# Substitutions in a minibinder against an Rrf2 family transcriptional regulator

The target was an Rrf2 family transcriptional regulator from a Tissierellia bacterium, with this sequence: MNISSRGRYGLRAMCELAMSAEETKLSLRTIASNQDLPLRYMEHLFAQLKSAGLVESSRGAQGGYSLARRPEEITVREVVSALEGEPSVLSCAGQSCEDECPRMESCLTKPLWEQIDLVASDLMSRITLADLLAGNIPNRKENE

The starting design was a helical minibinder of 83 residues: GGWVAEVLEQLEDTLPREVYEMIKWMMEQVEKDADDLSLDEIEEMIEEYFEFLKKEYADQVSDEELEEIKERFLEAAREHFGQ

Here is the predicted structure of the unmutated complex.
């Protein structure tokens, strides 16, 4: 599963908002400093998060951001999807394969990579920001 | 047809895919903002972004290689906006 640095840093920023919800440290400058990231990079990430309805901008004294929903209501999948908004062609080992695929092997393995992507997506859909804050990853599927 | 695209074309297939895609995304953002910035400000953005890239991708690309790529983007910006 290929989650880019954007997805990772976006998730960390969202977790930081969730932890600091009652604090006045909602500015992108503070978040960028805490993450050791360029402020403009953080601004672009938050534009995408806002466009996806995951954060709301605050104009007042702070000029910063807050979560649009409670941490228990925002999934990892939603955050990652907002920031990785490219088509799933990024599993390109098999996706760049066209009718001219030079090897049957790449065609044969494409379903495997697609299944891995689906499993990862399903897992991310079950984990919320609140789960991350608690250190709780619930996908052990309480199997035996 | 942008000055960023010219450099990106030279880089495609020379870098780990994740690194290339991040550079592409960041530099496309610089190009979008460029109309509202001076050349000095554009160069500062590029410098700041490549310092971040060096930290983020230290395991995949050397600092020296990223420095060379940075200089290509700086040079392209200077040619495009400086005359």
């Amino acid at each position: 599963m290929n989650i880019s640095s954007r997805g990772r840093y976006g998730l960390r920023a969202m977790c930081e908002l969730a932890m600091s919800a009652e604090e006045t440290k909602l500015s992108l400058r503070t978040i960028a400093s805490n993450q050791d990231l360029p402020l403009r990079y953080m601004e672009h990430l938050f534009a995408q998060l806002k466009s996806a309805g995951l954060v709301e901008s605050s104009r007042g004294a702070q000029g910063g951001y807050s979560l649009a929903r409670r941490p228990e209501e925002i999934t990892v999948r939603e955050v990652v999807s907002a920031l990785e908004g490219e088509p799933s062609v990024l599993s390109c080992a098999g996706q760049s394969c066209e009718d001219e695929c030079p090897r049957m092997e790449s065609c044969l393995t494409k379903p495997l990579w697609e299944q891995i992507d689906l499993v990862a997506s399903d897992l991310m859909s079950r984990i919320t920001l609140a789960d991350l804050l608690a250190g709780n990853i619930p996908n052990r599927k309480e199997n035996e | 047809g942008g000055w960023v695209a010219e450099v990106l074309e030279q880089l495609e297939d020379t870098l780990p895919r994740e690194v290339y895609e991040m550079i592409k995304w960041m530099m496309e953002q610089v190009e979008k903002d460029a109309d509202d910035l001076s050349l000095d400000e554009i160069e500062e953005m590029i410098e700041e972004y490549f310092e971040f890239l060096k930290k983020e991708y230290a395991d995949q690309v050397s600092d020296e290689e990223l420095e060379e790529i940075k200089e290509r983007f700086l040079e392209a910006a200077r040619e495009h906006f400086g005359q």

The site on the target lay near its N-terminus. One part comprised Asn2 and Ile3 in a loop, followed by the helical residues Ser5, Arg6, Arg8 and Tyr9. The other ran from the loop residues Asp36, Leu37 and Pro38 into a helix bearing Leu39, Arg40, Tyr41, His44, Leu45 and Gln48.

Nothing was measured at the bench, and all structures and outcomes described here were computed. Each variant was made from the running best and compared with it. The starting design, which held that role at first, could not be placed on the target with confidence.

## Variant 1: Y57K

Y57K, in the binder's third helix, was predicted to leave binding about the same. The original tyrosine had no dependable position against the target, while the new lysine was modelled near the target's Arg8. Both side chains are positively charged, so they make a poor pair, although no clear penalty emerged. The starting design remained the running best.

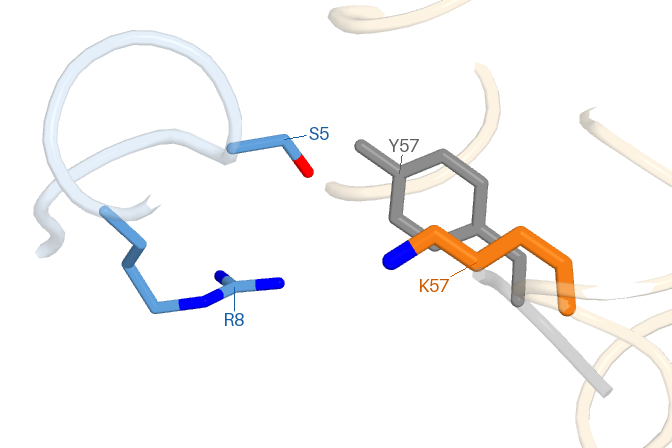
Y57K beside the target's Ser5 and Arg8, with the old side chain in gray, the new one in orange and target residues in blue. In every panel, a dashed line is a polar contact in that particular model; some don't hold up in repeat predictions, and the text doesn't count them.

## Variant 2: D33N

Replacing Asp33 of the binder's second helix with asparagine was computed to be unfavorable. The substitution kept the side chain's size and removed its negative charge, which may have mattered at a site rich in arginine. Neither design had a reliable binding mode, however, so no particular contact could be blamed. Asp33 was retained.

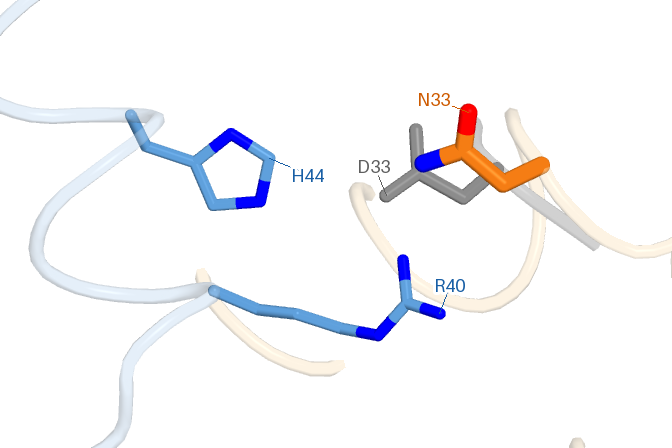
D33N with the target's Arg40 and His44.

## Variant 3: Q29K, Y49M and Y57W

With Q29K in the binder's second helix and Y49M and Y57W in its third, the design was predicted to bind more weakly. Together they added a positive charge, removed one aromatic ring and enlarged another. The placement on the target stayed uncertain, so contacts offered no explanation and the three effects could not be separated. None was carried forward.

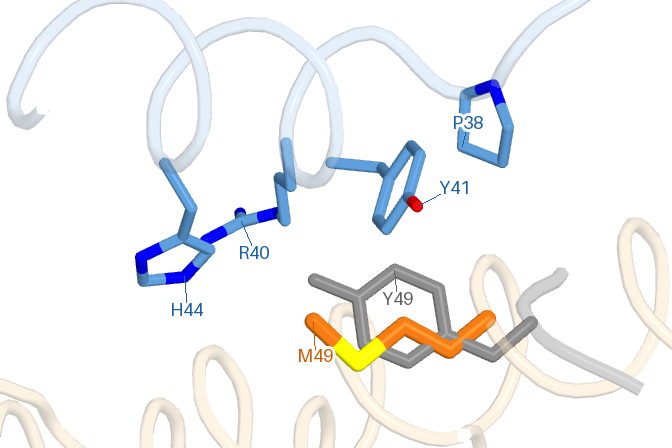
Y49M with the target's Pro38, Arg40, Tyr41 and His44.

## Variant 4: W25E, Y49Q and E56W

The combination of W25E, Y49Q and E56W was computed to be unfavorable. The binder exchanged two aromatic residues, in its second and third helices, for polar ones, and a third-helix glutamate for a bulky tryptophan. Losing ring surface could have been costly, but without a trustworthy complex on either side this was only conjecture. The starting design stayed in place.

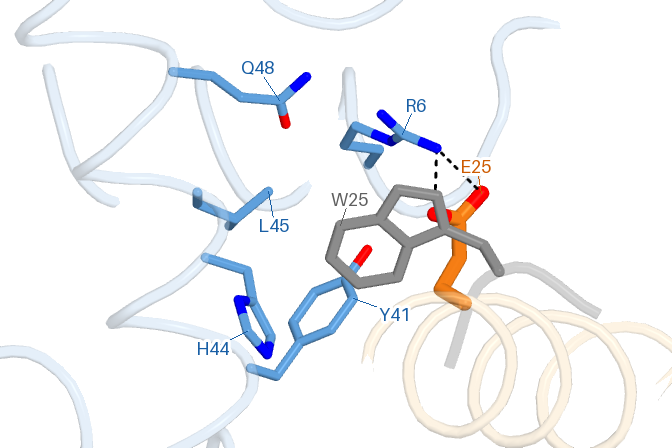
W25E with the target's Arg6, Tyr41, His44, Leu45 and Gln48.

## Variant 5: M22D

The binder carrying M22D, in its second helix, was predicted to bind more tightly. With methionine there had been no well-defined complex. With aspartate there was one, in which the new side chain hydrogen bonded to the target's Ser4 and Ser5, including the backbone of Ser5.

A short carboxylate is a good acceptor for serine hydroxyls and for the exposed backbone NH groups near the start of a helix, whereas methionine offers little to either. These bonds plausibly helped to settle the binder in one orientation. The variant became the running best.

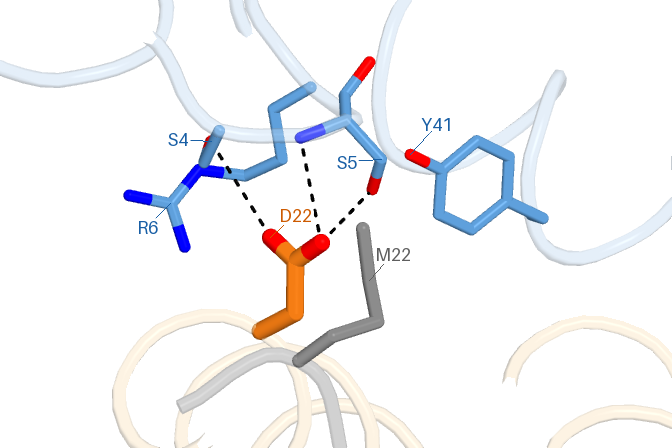
M22D with the target's Ser4, Ser5, Arg6 and Tyr41.

## Variant 6: M45V

M45V, in the binder's third helix, was computed to be favorable. Both methionine and the shorter, branched valine rested against the target's Arg40, whose side chain has a hydrocarbon stretch that can accept nonpolar neighbors.

The contacts changed elsewhere. The binder's Gln29 gained a hydrogen bond to the target's His44 while the binder's Tyr49 lost one, and the binder's Lys55 formed a salt bridge with the target's Asp36. The smaller residue may have let the helices seat differently. Val45 joined Asp22 in the running best.

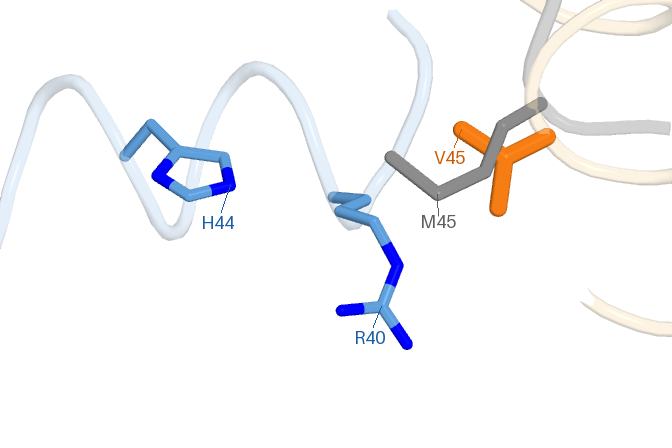
M45V with the target's Arg40 and His44.

## Variant 7: D22S, D33G and E48L

Making D22S, D33G and E48L together was computed to be strongly unfavorable, and the binder no longer had a reliable placement. In the running best, its Asp22 had hydrogen bonded to the target's Ser5, and its Glu48 had lain against the target's Pro38. Its Asp33 had formed a salt bridge with the target's Arg40 and a hydrogen bond to the target's His44.

The variant thus removed three acidic residues facing an arginine-rich site, and glycine may also have loosened the second helix. No single substitution could be held responsible, and all were discarded.

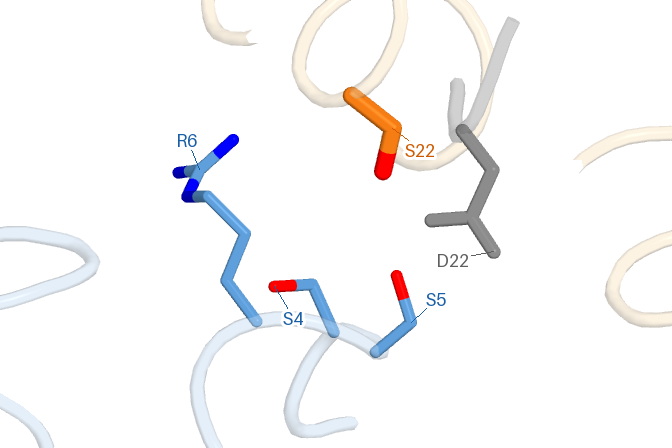
D22S with the target's Ser4, Ser5 and Arg6.

## Variant 8: L37E

L37E, in the loop between the binder's second and third helices, made little difference to predicted binding. Leucine had made nonpolar contact with the target's Arg40, and glutamate formed a salt bridge with it. Charged groups pay a price for shedding water, so the new ion pair may have been worth about as much as the packing it replaced. The running best kept its leucine.

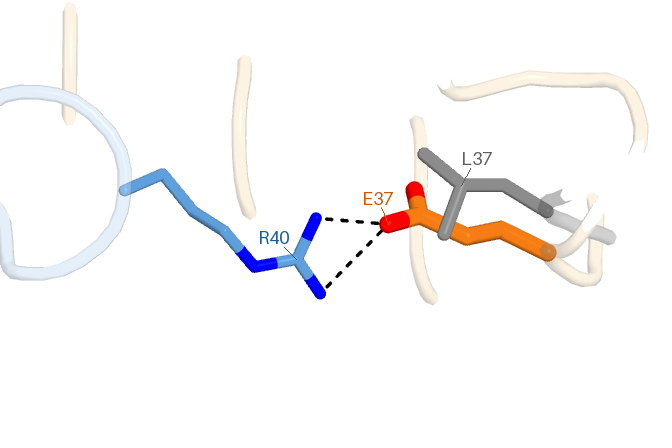
L37E with the target's Arg40.

## Variant 9: R17V, D22N and Y49R

A variant with R17V, D22N and Y49R was predicted to bind far more weakly, and its position on the target became uncertain. The binder's Arg17, in the second helix, had made no persistent contact. Its Asp22 had hydrogen bonded to the target's Ser5, and its Tyr49 had nestled against the target's Pro38 and Tyr41.

Asparagine lacks the charge that makes aspartate a strong acceptor, and arginine at position 49 put a positive charge in the neighborhood of the target's Arg40. Either could have contributed, but neither was isolated. The running best was unchanged.

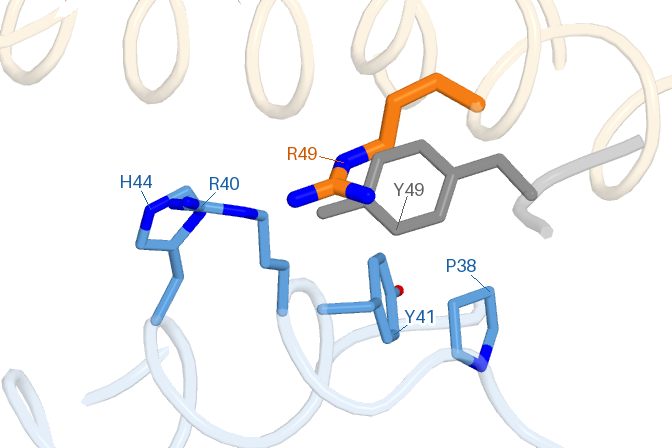
Y49R with the target's Pro38, Arg40, Tyr41 and His44.

## Variant 10: E21D

Shortening Glu21 of the binder's second helix to aspartate was computed to be roughly neutral. Each residue only grazed the target's Arg6. With the charge preserved and so little contact at stake, side-chain length apparently mattered little. Glu21 stayed.

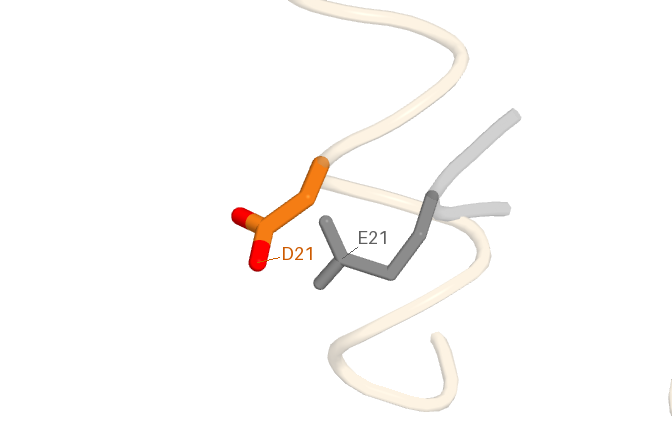
E21D, with no target residue close enough to be drawn.

## Variant 11: D22W

D22W was computed to be highly unfavorable. The hydrogen bond from the binder's Asp22 to the target's Ser5 gave way to a model with no dependable binding mode. Tryptophan is much larger than aspartate and cannot stand in for its acceptor oxygens. Taken with the original methionine, this suggested that a bulky, largely nonpolar residue suited this polar spot poorly. Asp22 was kept.

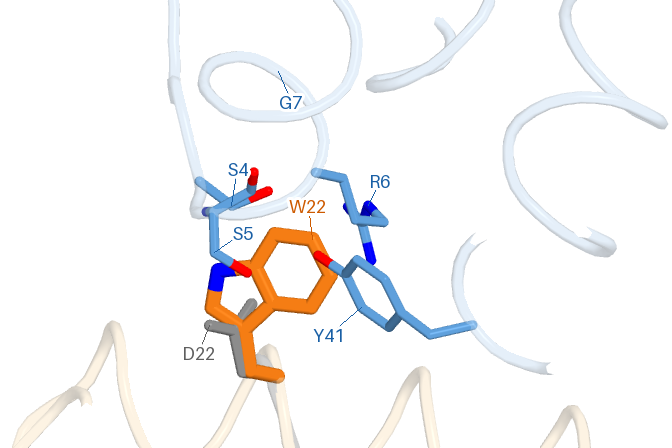
D22W, laid onto the earlier design's pose, with the target's Ser4, Ser5, Arg6, Gly7 and Tyr41.

## Variant 12: M26F

With M26F in its second helix, the binder was predicted to bind more tightly. Methionine had touched the target's Tyr41, while phenylalanine reached Arg40 and His44 as well. A flat, rigid ring is well suited to lying among aromatic side chains and the stem of an arginine, and this broader coverage probably helped.

The interface also shifted. The binder's Phe52 came against the target's Tyr41, and the binder's Glu56 and Tyr57 each hydrogen bonded to the target's Ser5. In exchange, the binder lost the hydrogen bonds from its Asp22 to Ser5 and from its Gln29 to His44, along with the contact between its Tyr49 and the target's Pro38. The third helix had in effect taken over at Ser5. This variant became the running best.

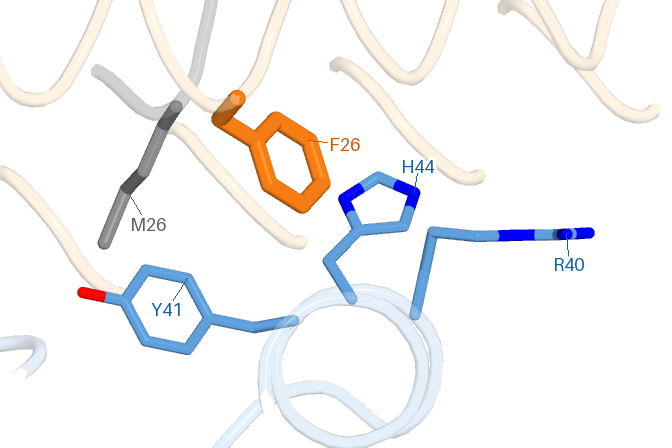
M26F with the target's Arg40, Tyr41 and His44.

## Variant 13: Q29G, L37E and I42V

Q29G, L37E and I42V were together computed to be favorable. In the binder's second helix, Gln29 had leaned on the target's His44, which glycine scarcely reached. In the loop, Glu37 again replaced nonpolar contact with the target's Arg40 by a salt bridge. Position 42, in the third helix, had no lasting target contact as either isoleucine or valine.

The salt bridge was a tempting explanation, but L37E alone had been about neutral in an earlier background. The gain could have come from either of the other substitutions, from their combination or from the presence of Phe26. All three passed into the running best.

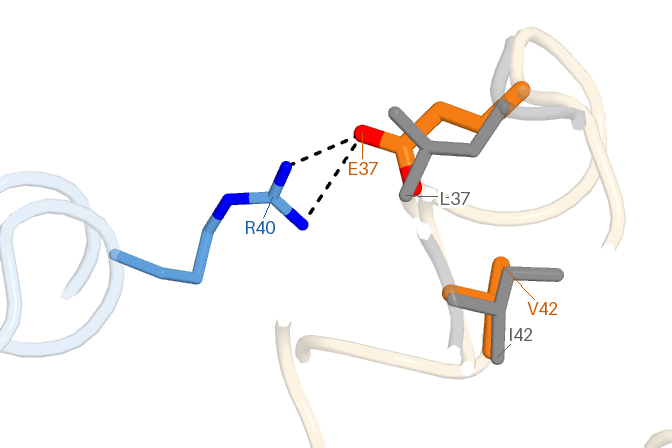
L37E and I42V, with the target's Arg40.

## Variant 14: E48Y

The E48Y variant, altered in the binder's third helix, was predicted to bind more weakly. Glutamate and tyrosine both lay against the target's Pro38, so the contacts did not account for the difference. Losing a negative charge near a basic site was one possible cause. Glu48 was retained.

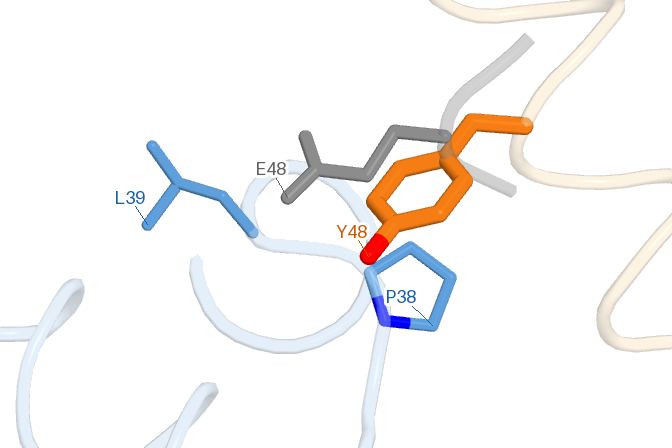
E48Y with the target's Pro38 and Leu39.

## Variant 15: A34S

Predicted binding hardly moved with A34S, in the binder's second helix. Neither alanine nor serine engaged the target consistently, even though the adjacent Asp33 of the binder did. The added hydroxyl evidently found no partner across the interface, and the running best kept Ala34.

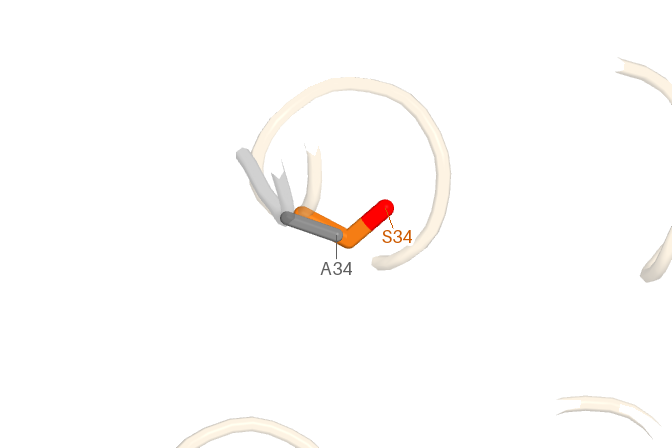
A34S, with no target residue near enough to be shown.

## Variant 16: E6P

E6P, in the binder's first helix, was computed to be essentially neutral. Neither residue made sustained contact with the target. Proline tends to disrupt helices, but any disturbance this close to the binder's N-terminus apparently did not reach the interface. The substitution was not adopted.

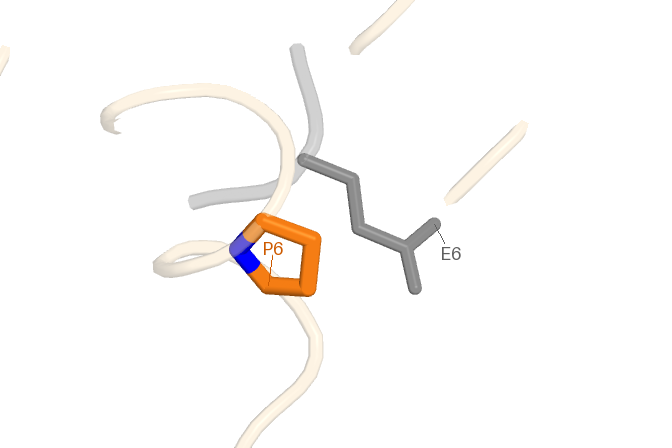
E6P, with no target residue within drawing range.

## Variant 17: F26D

F26D yielded a design predicted to bind much more weakly. The binder's phenylalanine had spanned the target's Arg40, Tyr41 and His44, whereas aspartate touched only Tyr41 and formed no salt bridge with Arg40.

Methionine, phenylalanine and aspartate together suggested that position 26 rewarded broad nonpolar coverage. A short, charged side chain probably left space unfilled and was costly to bury, even with an arginine nearby. Phe26 remained.

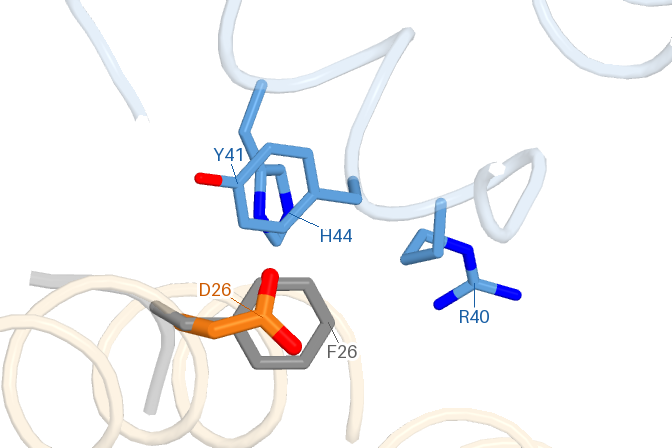
F26D with the target's Arg40, Tyr41 and His44.

## Variant 18: Y49L

Exchanging Tyr49 of the binder's third helix for leucine was computed to be severely unfavorable. Tyrosine had pressed against the target's Tyr41, but leucine held no regular contact with the target. The hydrogen bond between the binder's Asp33 and the target's His44 also disappeared.

Hydrophobicity alone seemed insufficient here, and the ring's reach and shape probably mattered. The earlier variants with methionine, glutamine or arginine at this position were consistent with that reading, although each carried other substitutions. Tyr49 was kept.

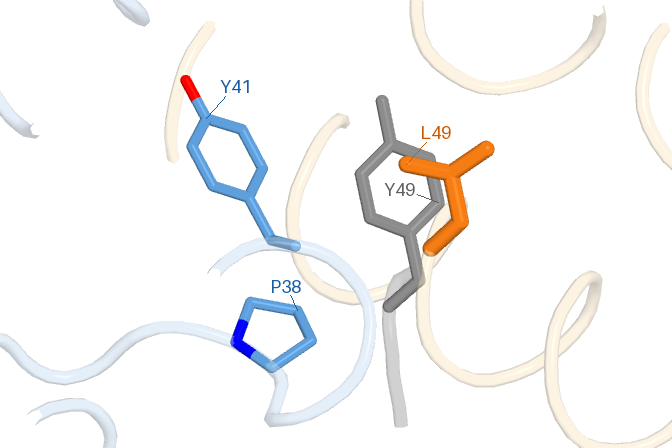
Y49L with the target's Pro38 and Tyr41.

## The final design

The overall best was variant 13, which carried M22D, M26F, Q29G, L37E, I42V and M45V. It was predicted to bind far more tightly than the starting design, and its interface was modelled with confidence.

Its sequence was: GGWVAEVLEQLEDTLPREVYEDIKWFMEGVEKDADDESLDEVEEVIEEYFEFLKKEYADQVSDEELEEIKERFLEAAREHFGQ

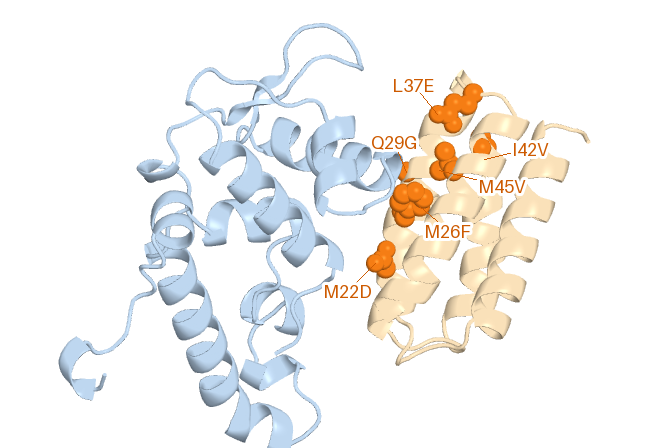
The final complex, with the target in pale blue, the binder in pale orange and the side chains that differ from the start as orange spheres.

## What this target wants from a binder

The predictions favored aromatic side chains gathered around the target's Tyr41, supplied by the binder's Trp25, Phe26, Tyr49 and Phe52. Trp25 also covered the target's Arg6, His44 and Leu45 and hydrogen bonded to its Gln48. Phe26 extended to the target's Arg40 and His44, and Phe52 to its Tyr9, Leu37 and Pro38. Single substitutions supported the rings at positions 26 and 49, while the case for the other two rested mainly on modelled contacts.

Around this core, the models favored acidic and compact residues. The target's Arg40 formed salt bridges with the binder's Asp33 and Glu37 and lay against its Val45, and Asp33 also hydrogen bonded to the target's His44. The binder's Glu48 was preferred to tyrosine beside the target's Pro38.

The target's N-terminal helix called for polar partners. The binder's Glu56 formed a salt bridge with the target's Arg8 and hydrogen bonded to its Ser5 and Tyr9, while the binder's Tyr57 also bonded to Ser5. Aspartate was favored at binder position 22 when tested, although its bond to Ser5 did not survive later changes.

The predictions argued against bulky nonpolar residues at binder position 22, aspartate at 26, leucine at 49 and removal of the charge at 33. The substitutions tried at the peripheral positions 6, 21 and 34 changed little. Overall, they favored a well-fitted aromatic patch bordered by acidic and hydrogen-bonding side chains.